# Side-chain swaps in a minibinder against 12655_t:CDS:1

The target was 12655_t:CDS:1 from Funneliformis, possibly a single domain of that protein.

Target sequence: MKVQIILLFFIAYLASESYAKQCKISCKGKNVHEIGGSGSGCYGLDPSDPFRSCEASTPGTSYEFFDDFGCKGSVVRSGQDFVVFRPPPVKAKSVKISCP

Starting minibinder sequence: DAAINLAYELNKIIQAALAKGKSIEEIAELVQAAAKKKGFSVEFEQAGDGKLAPGDKIYVMLKDPDDDDDMPYPVAKLIIDKNGKPVLSIPNYQ

Structure prediction before any mutation:
């Protein structure tokens, strides 16, 4: 009995991780920039249009903006879900997106 | 900070108006009047031709007079639900 319960938890845990891996964020500067869509990971950004807000397609999505490419250097800002950034607008070269 | 305090106030106004069943047009009038008293302007921004369908969004755009970039930004959004009713979504302010 206890062994069967533990196995069912384990199977359900593995299955839930397989299905919840894609998300996007949209960040608004002068233009709207959609980023992501290939799952959690590091995405390149064009720093020429700094932005004041971001919103995620999926609740629980978090993001960290970096001052260098490839999610290197320092995190300049971070957020989750729907965020408005206080001045100055975010100027970043890459973003690490974490899908729930 | 005057802009952030205004954003909190506007969101309370929107919540109260939604609870009373007011239309988006009525909410916009209330929000714009409150912002104007503080020296700010607000515009309600949506995509398309003005028809609202489930899933459509209306952004509450604040223009801060002290912002030297003149870059309006959303301080809230209204998302149209399956029954055609607007639901308020409030950002985290960072």
């Amino acid at each position: 009995m206890k062994v069967q319960i533990i196995l069912l938890f384990f199977i359900a845990y593995l299955a839930s991780e397989s299905y919840a891996k894609q998300c996007k964020i949209s960040c608004k500067g002068k233009n709207v920039h959609e980023i992501g869509g290939s799952g959690s990971g590091c995405y390149g950004l064009d720093p020429s249009d700094p932005f004041r807000s971001c919103e995620a397609s999926t609740p629980g999505t978090s993001y960290e903006f970096f001052d260098d490419f490839g999610c290197k250097g320092s995190v300049v800002r971070s957020g989750q879900d729907f965020v408005v950034f206080r001045p100055p607008p975010v100027k970043a070269k890459s973003v690490k997106i974490s899908c729930p | 900070d005057a802009a952030i305090n205004l954003a909190y106030e506007l969101n309370k106004i929107i919540q109260a108006a939604l609870a009373k069943g007011k239309s988006i047009e009525e909410i916009a009038e209330l929000v714009q009047a409150a912002a104007k008293k503080k020296g700010f302007s607000v515009e309600f921004e949506q995509a398309g031709d003005g028809k609202l369908a489930p899933g459509d969004k209306i952004y509450v755009m604040l223009k801060d007079p002290d912002d030297d970039d003149d870059m309006p930004y959303p301080v809230a959004k209204l998302i149209i639900d399956k029954n055609g009713k607007p639901v308020l979504s409030i950002p985290n302010y960072q």

All structures and binding outcomes described here were predicted from models of the target–binder complex, and none was measured.

## 1. Q46L+M71I

Q46L+M71I left predicted binding about the same as in the starting design. Binder position 46, in a loop, made no lasting contact with either side chain. In another loop, M71 had rested against target G29, whereas I71 also reached R52 and P89 and hydrogen-bonded to R52 through the backbone. Binder D69 gained a salt bridge to R52 and contact with P89, and binder P74 met target V84. These additions brought no clear benefit, and neither swap was kept.

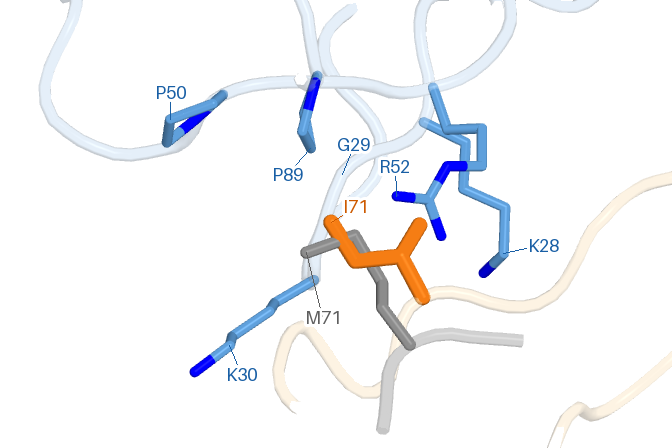
M71I near target G29, R52 and P89, with the old side chain in gray, the new one in orange and target residues in blue. Here and below, any dashes link polar atoms that lie close in one sampled model; only those that persist from model to model count as bonds in the text.

## 2. P74V

P74V weakened predicted binding. The proline, in binder strand 3, had lain against target S53 and F82, but valine retained only S53. Binder Y59 also lost its packing against target E55, and Y73 against R52. New contacts, including a salt bridge from binder E45 to target K28, did not compensate. The proline ring probably both fitted against F82 and held the strand in shape, and it was retained.

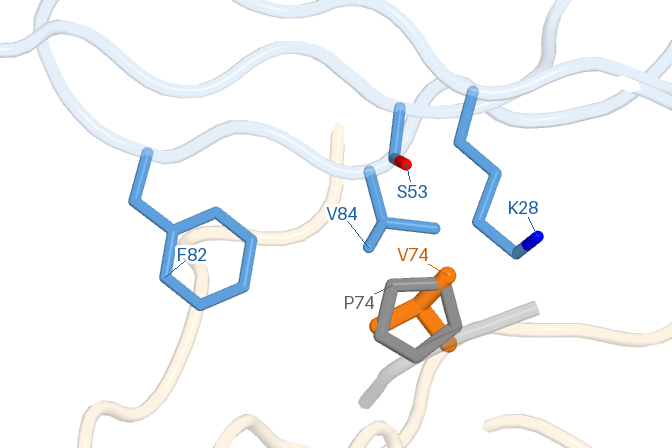
P74V with target S53, F82 and V84.

## 3. P91G

P91G was computed to be highly unfavorable. From a binder loop, P91 had nestled against target F82, V83 and V84, a hydrophobic stretch of strand. With glycine, the binder could not be placed reliably on the target. The swap removed a nonpolar ring and freed the backbone, and either effect could have contributed.

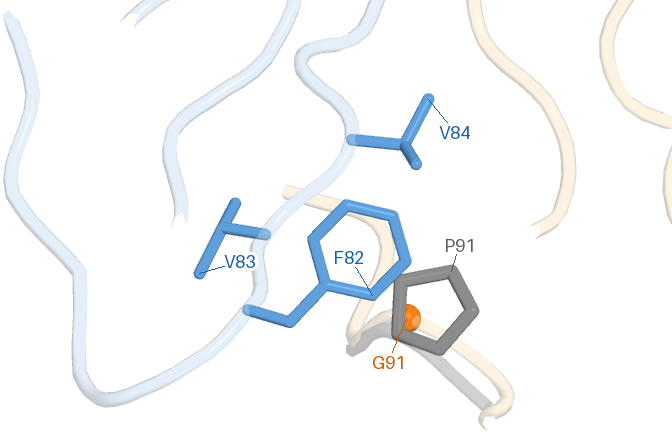
P91G beside target F82, V83 and V84.

## 4. Y93D

Predicted affinity decreased sharply with Y93D. The tyrosine, in binder strand 5, had covered target V84, and the mutant gave no dependable model of the complex. Aspartate is short, charged and poorly suited to strands, so it was probably a bad replacement for a ring lying on a valine.

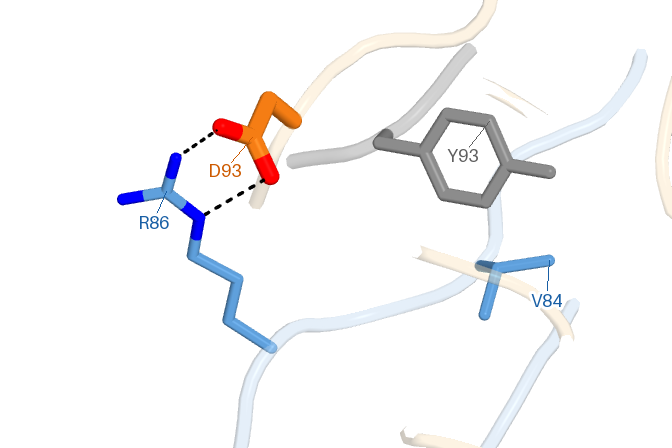
Y93D near target V84 and R86.

## 5. M71T

M71T was predicted to be harmful. Methionine had contacted target G29, while threonine only grazed K30 and R52, and binder M61 lost its contact with target K28. Threonine is branched like the isoleucine tolerated in mutant 1, but smaller and more polar, suggesting that this position needed nonpolar bulk. The starting design remained the best so far.

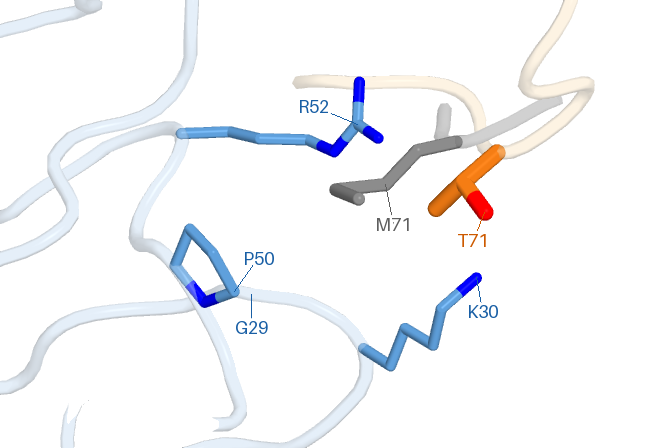
M71T among target G29, K30, P50 and R52.

## 6. Y93F

Y93F strengthened predicted binding. Phenylalanine covered target V84 as tyrosine had, and neighboring binder Q94 gained a backbone-to-backbone hydrogen bond with target R86, extending the pairing between the two proteins. Removing the hydroxyl may have suited this nonpolar contact and let the end of the strand settle. Y93F was carried forward in the new best design so far.

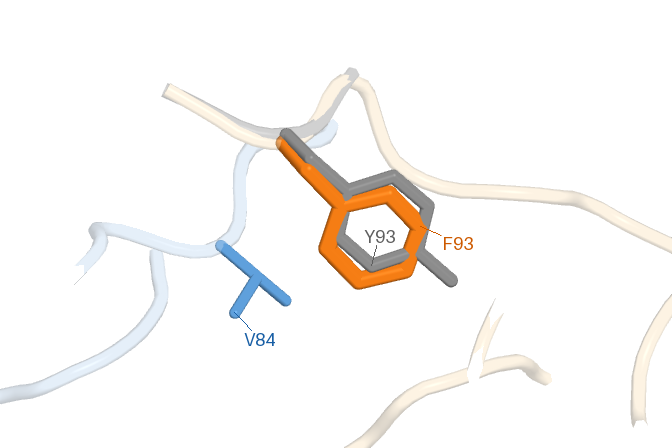
Y93F against target V84.

## 7. M71S+F93A

With M71S+F93A, predicted binding was much weaker. In the best design so far, binder M71 touched target G29, R52 and P89, and F93 covered V84. Shrinking both side chains removed nonpolar surface at separate sites and left the binder's placement uncertain. The loss could not be assigned to either swap alone.

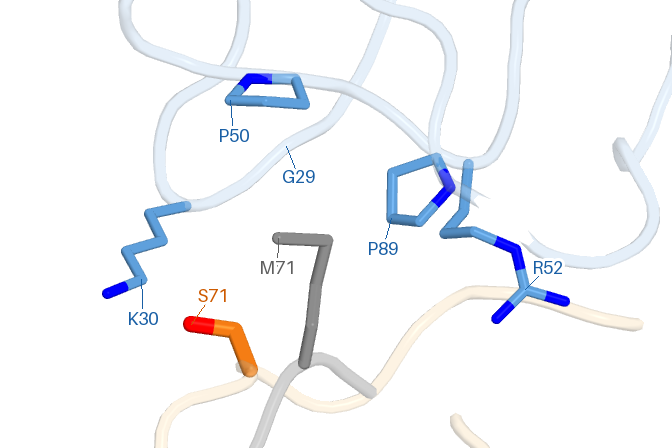
M71S near target G29, R52 and P89, with the mutant laid onto the earlier design's pose.

## 8. Y73F

Predicted affinity increased with Y73F. In binder strand 3, both rings lay against target R52 and V84, so the contacts did not explain the gain. One possibility is that a ring beside valine and the aliphatic part of arginine fared better without a hydroxyl to desolvate. Y73F joined Y93F in the best design so far.

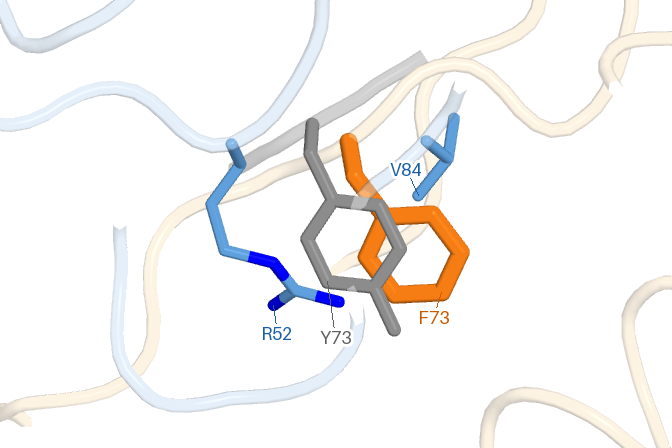
Y73F against target R52 and V84.

## 9. M71A+F73Y

M71A+F73Y was computed to be unfavorable. Alanine at binder position 71 touched target K30 in place of G29, R52 and P89, while Y73 kept the partners of F73. Binder P74 lost contact with target V84. A new salt bridge from binder D64 to target R52 and a backbone hydrogen bond from binder P72 to target K28 did not offset the changes. Both the smaller side chain and the restored hydroxyl may have contributed, and neither was kept.

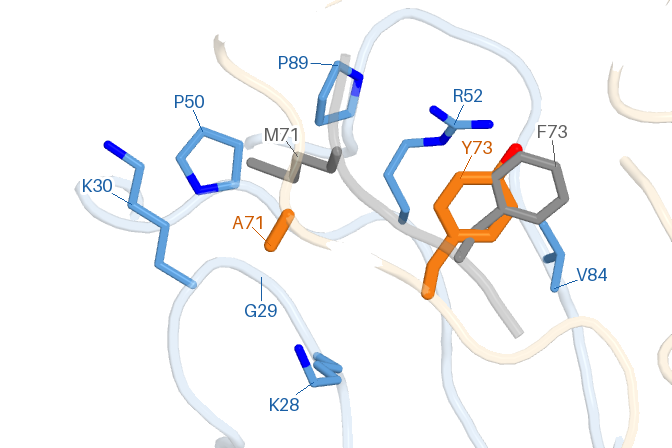
M71A+F73Y with target G29, K30, R52, V84 and P89.

## 10. M71I+Q94L

Predicted binding was stronger with M71I+Q94L. Binder I71 contacted target G29, R52 and P89, just as methionine had. At the end of binder strand 5, Q94 had touched target V83 in the best design so far, whereas L94 lay against both V83 and F85 and preserved the backbone hydrogen bonds to V84 and R86. Leucine's match to this hydrophobic pair is a plausible source of the gain, although neither swap was tested alone. Both were carried forward alongside Y73F and Y93F.

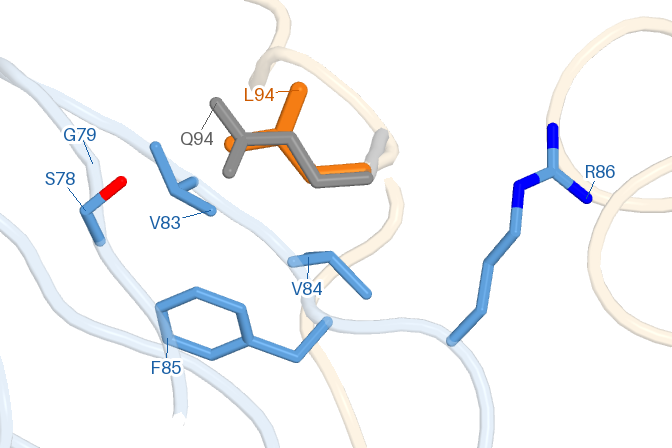
Q94L beside target V83, V84, F85 and R86.

## 11. N92Q+F93A

N92Q+F93A caused a large decrease in predicted affinity. Binder N92 had paired with target F82 and V84 through backbone hydrogen bonds, and F93 had covered V84. No trustworthy binding arrangement emerged for the mutant. Glutamine can in principle form the same backbone bonds, and mutant 7 also contained F93A, so loss of the ring was the likelier cause. An effect of N92Q could not be excluded.

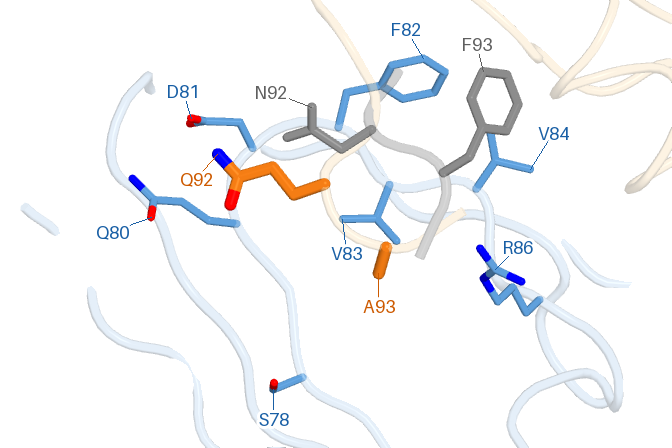
N92Q+F93A along target F82, V83, V84 and R86.

## 12. D1S

D1S had no clear effect on predicted binding. The binder's N-terminal aspartate had only brushed target R86 and P87, and serine brushed R86 alone. The negative charge apparently contributed little despite the nearby arginine, as might be expected at a mobile chain end. The swap was not adopted.

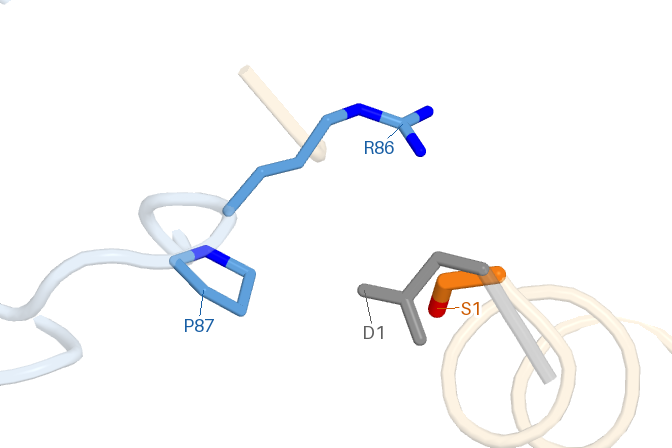
D1S near target R86 and P87.

## 13. F73Y

F73Y on its own weakened predicted binding. The binder's ring still lay against target R52 and V84. Binder D67 and D69 even gained salt bridges to R52, and D69 touched target P89, so the contacts did not account for the decline. The result agreed with mutant 8 and supported a preference for a ring without a hydroxyl. F73 was retained.

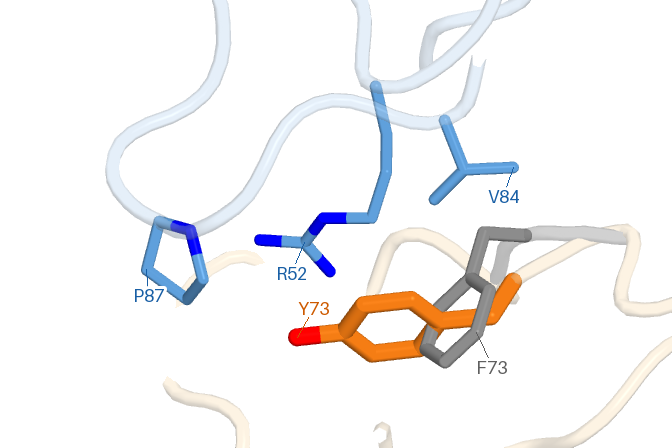
F73Y with target R52, V84 and P87.

## 14. Q46L

Q46L was predicted to be harmless but offered no advantage. As in mutant 1, neither glutamine nor leucine in this binder loop engaged the target persistently. The added hydrophobic surface therefore had no target partner, and the swap was set aside.

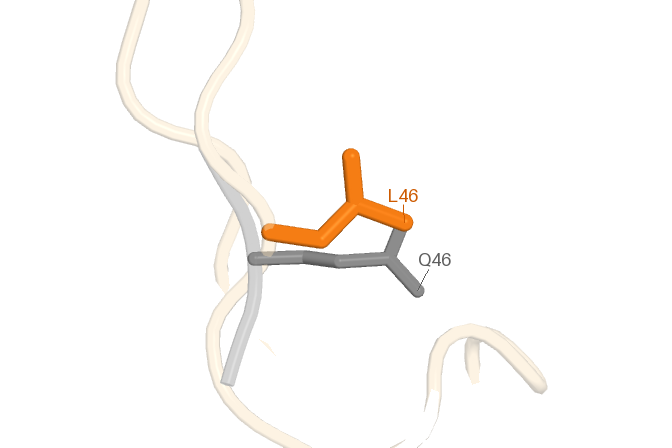
Q46L, with no target residue close enough to be drawn.

## 15. D68K

Predicted affinity was essentially unchanged by D68K. The swap reversed a charge in an acidic binder loop, but neither side chain held a steady contact with the target. Adjacent binder D69 came to rest against target P89 without evident benefit, and D68 was kept.

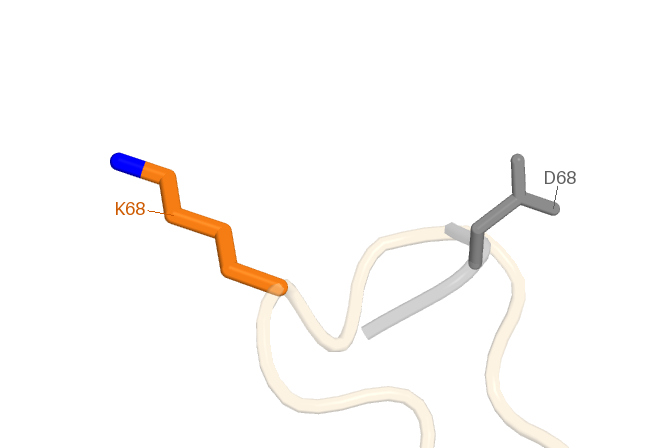
D68K, with the old binder laid onto the new pose and no target residue close enough to be drawn.

## 16. A76F

A76F was predicted to be very harmful. In binder strand 3, alanine made only glancing contact with target F82, and the much larger phenylalanine did no more. The contacts did not explain so large a loss. The ring may have crowded the binder's own structure or disturbed the neighboring interface residues P74 and K77.

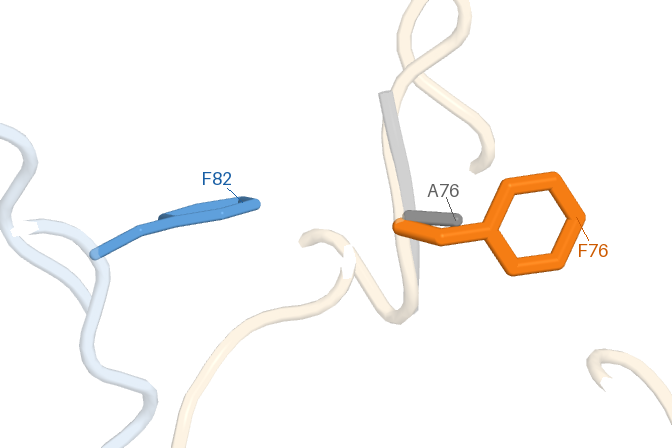
A76F near target F82.

## 17. L94Y

Predicted affinity decreased with L94Y. Like leucine, tyrosine at the binder's C-terminus contacted target V83 and F85 and kept the backbone hydrogen bonds to V84 and R86. It also reached target S78, so lost contacts were not the explanation. A compact aliphatic side chain may have fitted V83 and F85 better than a rigid ring with a polar tip, and L94 stayed.

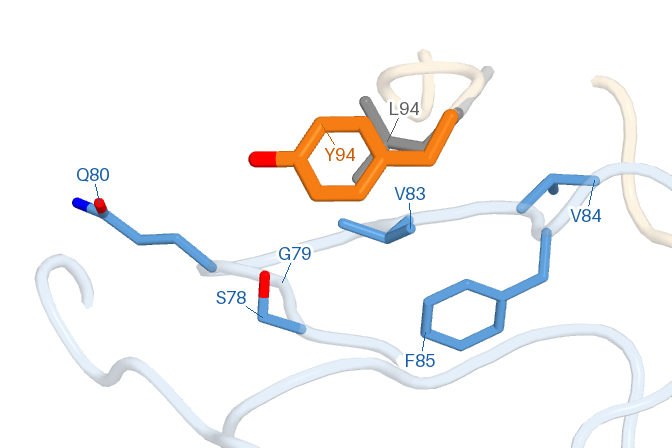
L94Y with target S78, V83 and F85.

## 18. G48K+D68K

G48K+D68K was computed to be roughly neutral. Both positions lay in binder loops and had no sustained target contact before or after the swaps. As in mutant 15, binder D69 gained contact with target P89. Adding positive charge at these sites appeared to matter little, and neither swap was carried forward.

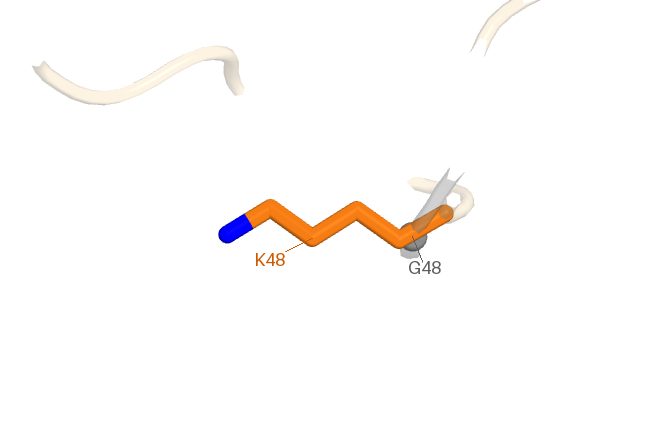
G48K, with no target residue close enough to be drawn.

## 19. F93Y

Predicted binding was weaker with F93Y. Either ring at binder position 93 covered target V84, leaving no change in contacts to explain the decline. Reversing the swap of mutant 6 in this later design nevertheless showed the same preference, consistent with a hydroxyl being costly at this site. F93 was retained.

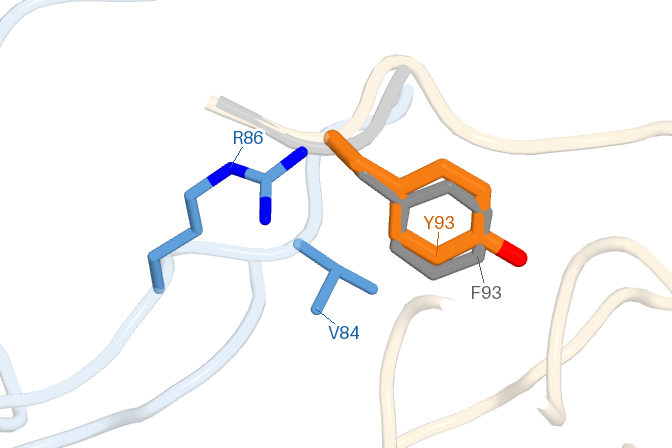
F93Y near target V84 and R86.

## Final design and what the predictions favor

The best design overall was mutant 10, which differed from the start by M71I+Y73F+Y93F+Q94L. Its predicted binding was much stronger than that of the starting design, and its interface was modelled with confidence.

Final sequence: DAAINLAYELNKIIQAALAKGKSIEEIAELVQAAAKKKGFSVEFEQAGDGKLAPGDKIYVMLKDPDDDDDIPFPVAKLIIDKNGKPVLSIPNFL

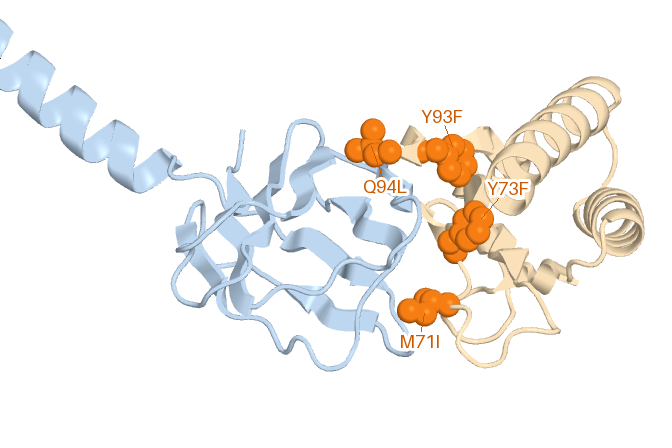
The final complex, with the target in pale blue, the binder in pale orange and the side chains that differ from the start as orange spheres.

The predictions favored a binder that paired its backbone with target F82, V84 and R86, here through positions 92 and 94, and covered the hydrophobic F82–F85 stretch with nonpolar side chains. Phenylalanine was preferred to tyrosine at binder positions 73 and 93, both on target V84. Leucine suited position 94, against V83 and F85. Proline outperformed valine at position 74 and glycine at position 91, both beside target F82. At position 71, isoleucine or methionine provided suitable bulk against target G29, R52 and P89.

Other contacts were present in both the starting and final designs, but their residues were never varied. Binder Y59 hydrogen-bonded to target E55, K77 formed a salt bridge with E55 and touched F82, M61 lay against K28, and I4 lay against R86.

The predictions argued against small or polar replacements at binder position 71, a hydroxyl on the ring at 73 or 93, aspartate at 93, tyrosine at 94 and a bulky ring at 76. Swaps at positions 1, 46, 48 and 68 made little difference, and extra salt bridges to target R52 did not accompany any improvement. Above all, the models favored well-fitted nonpolar side chains around an intact pairing with the target's strand.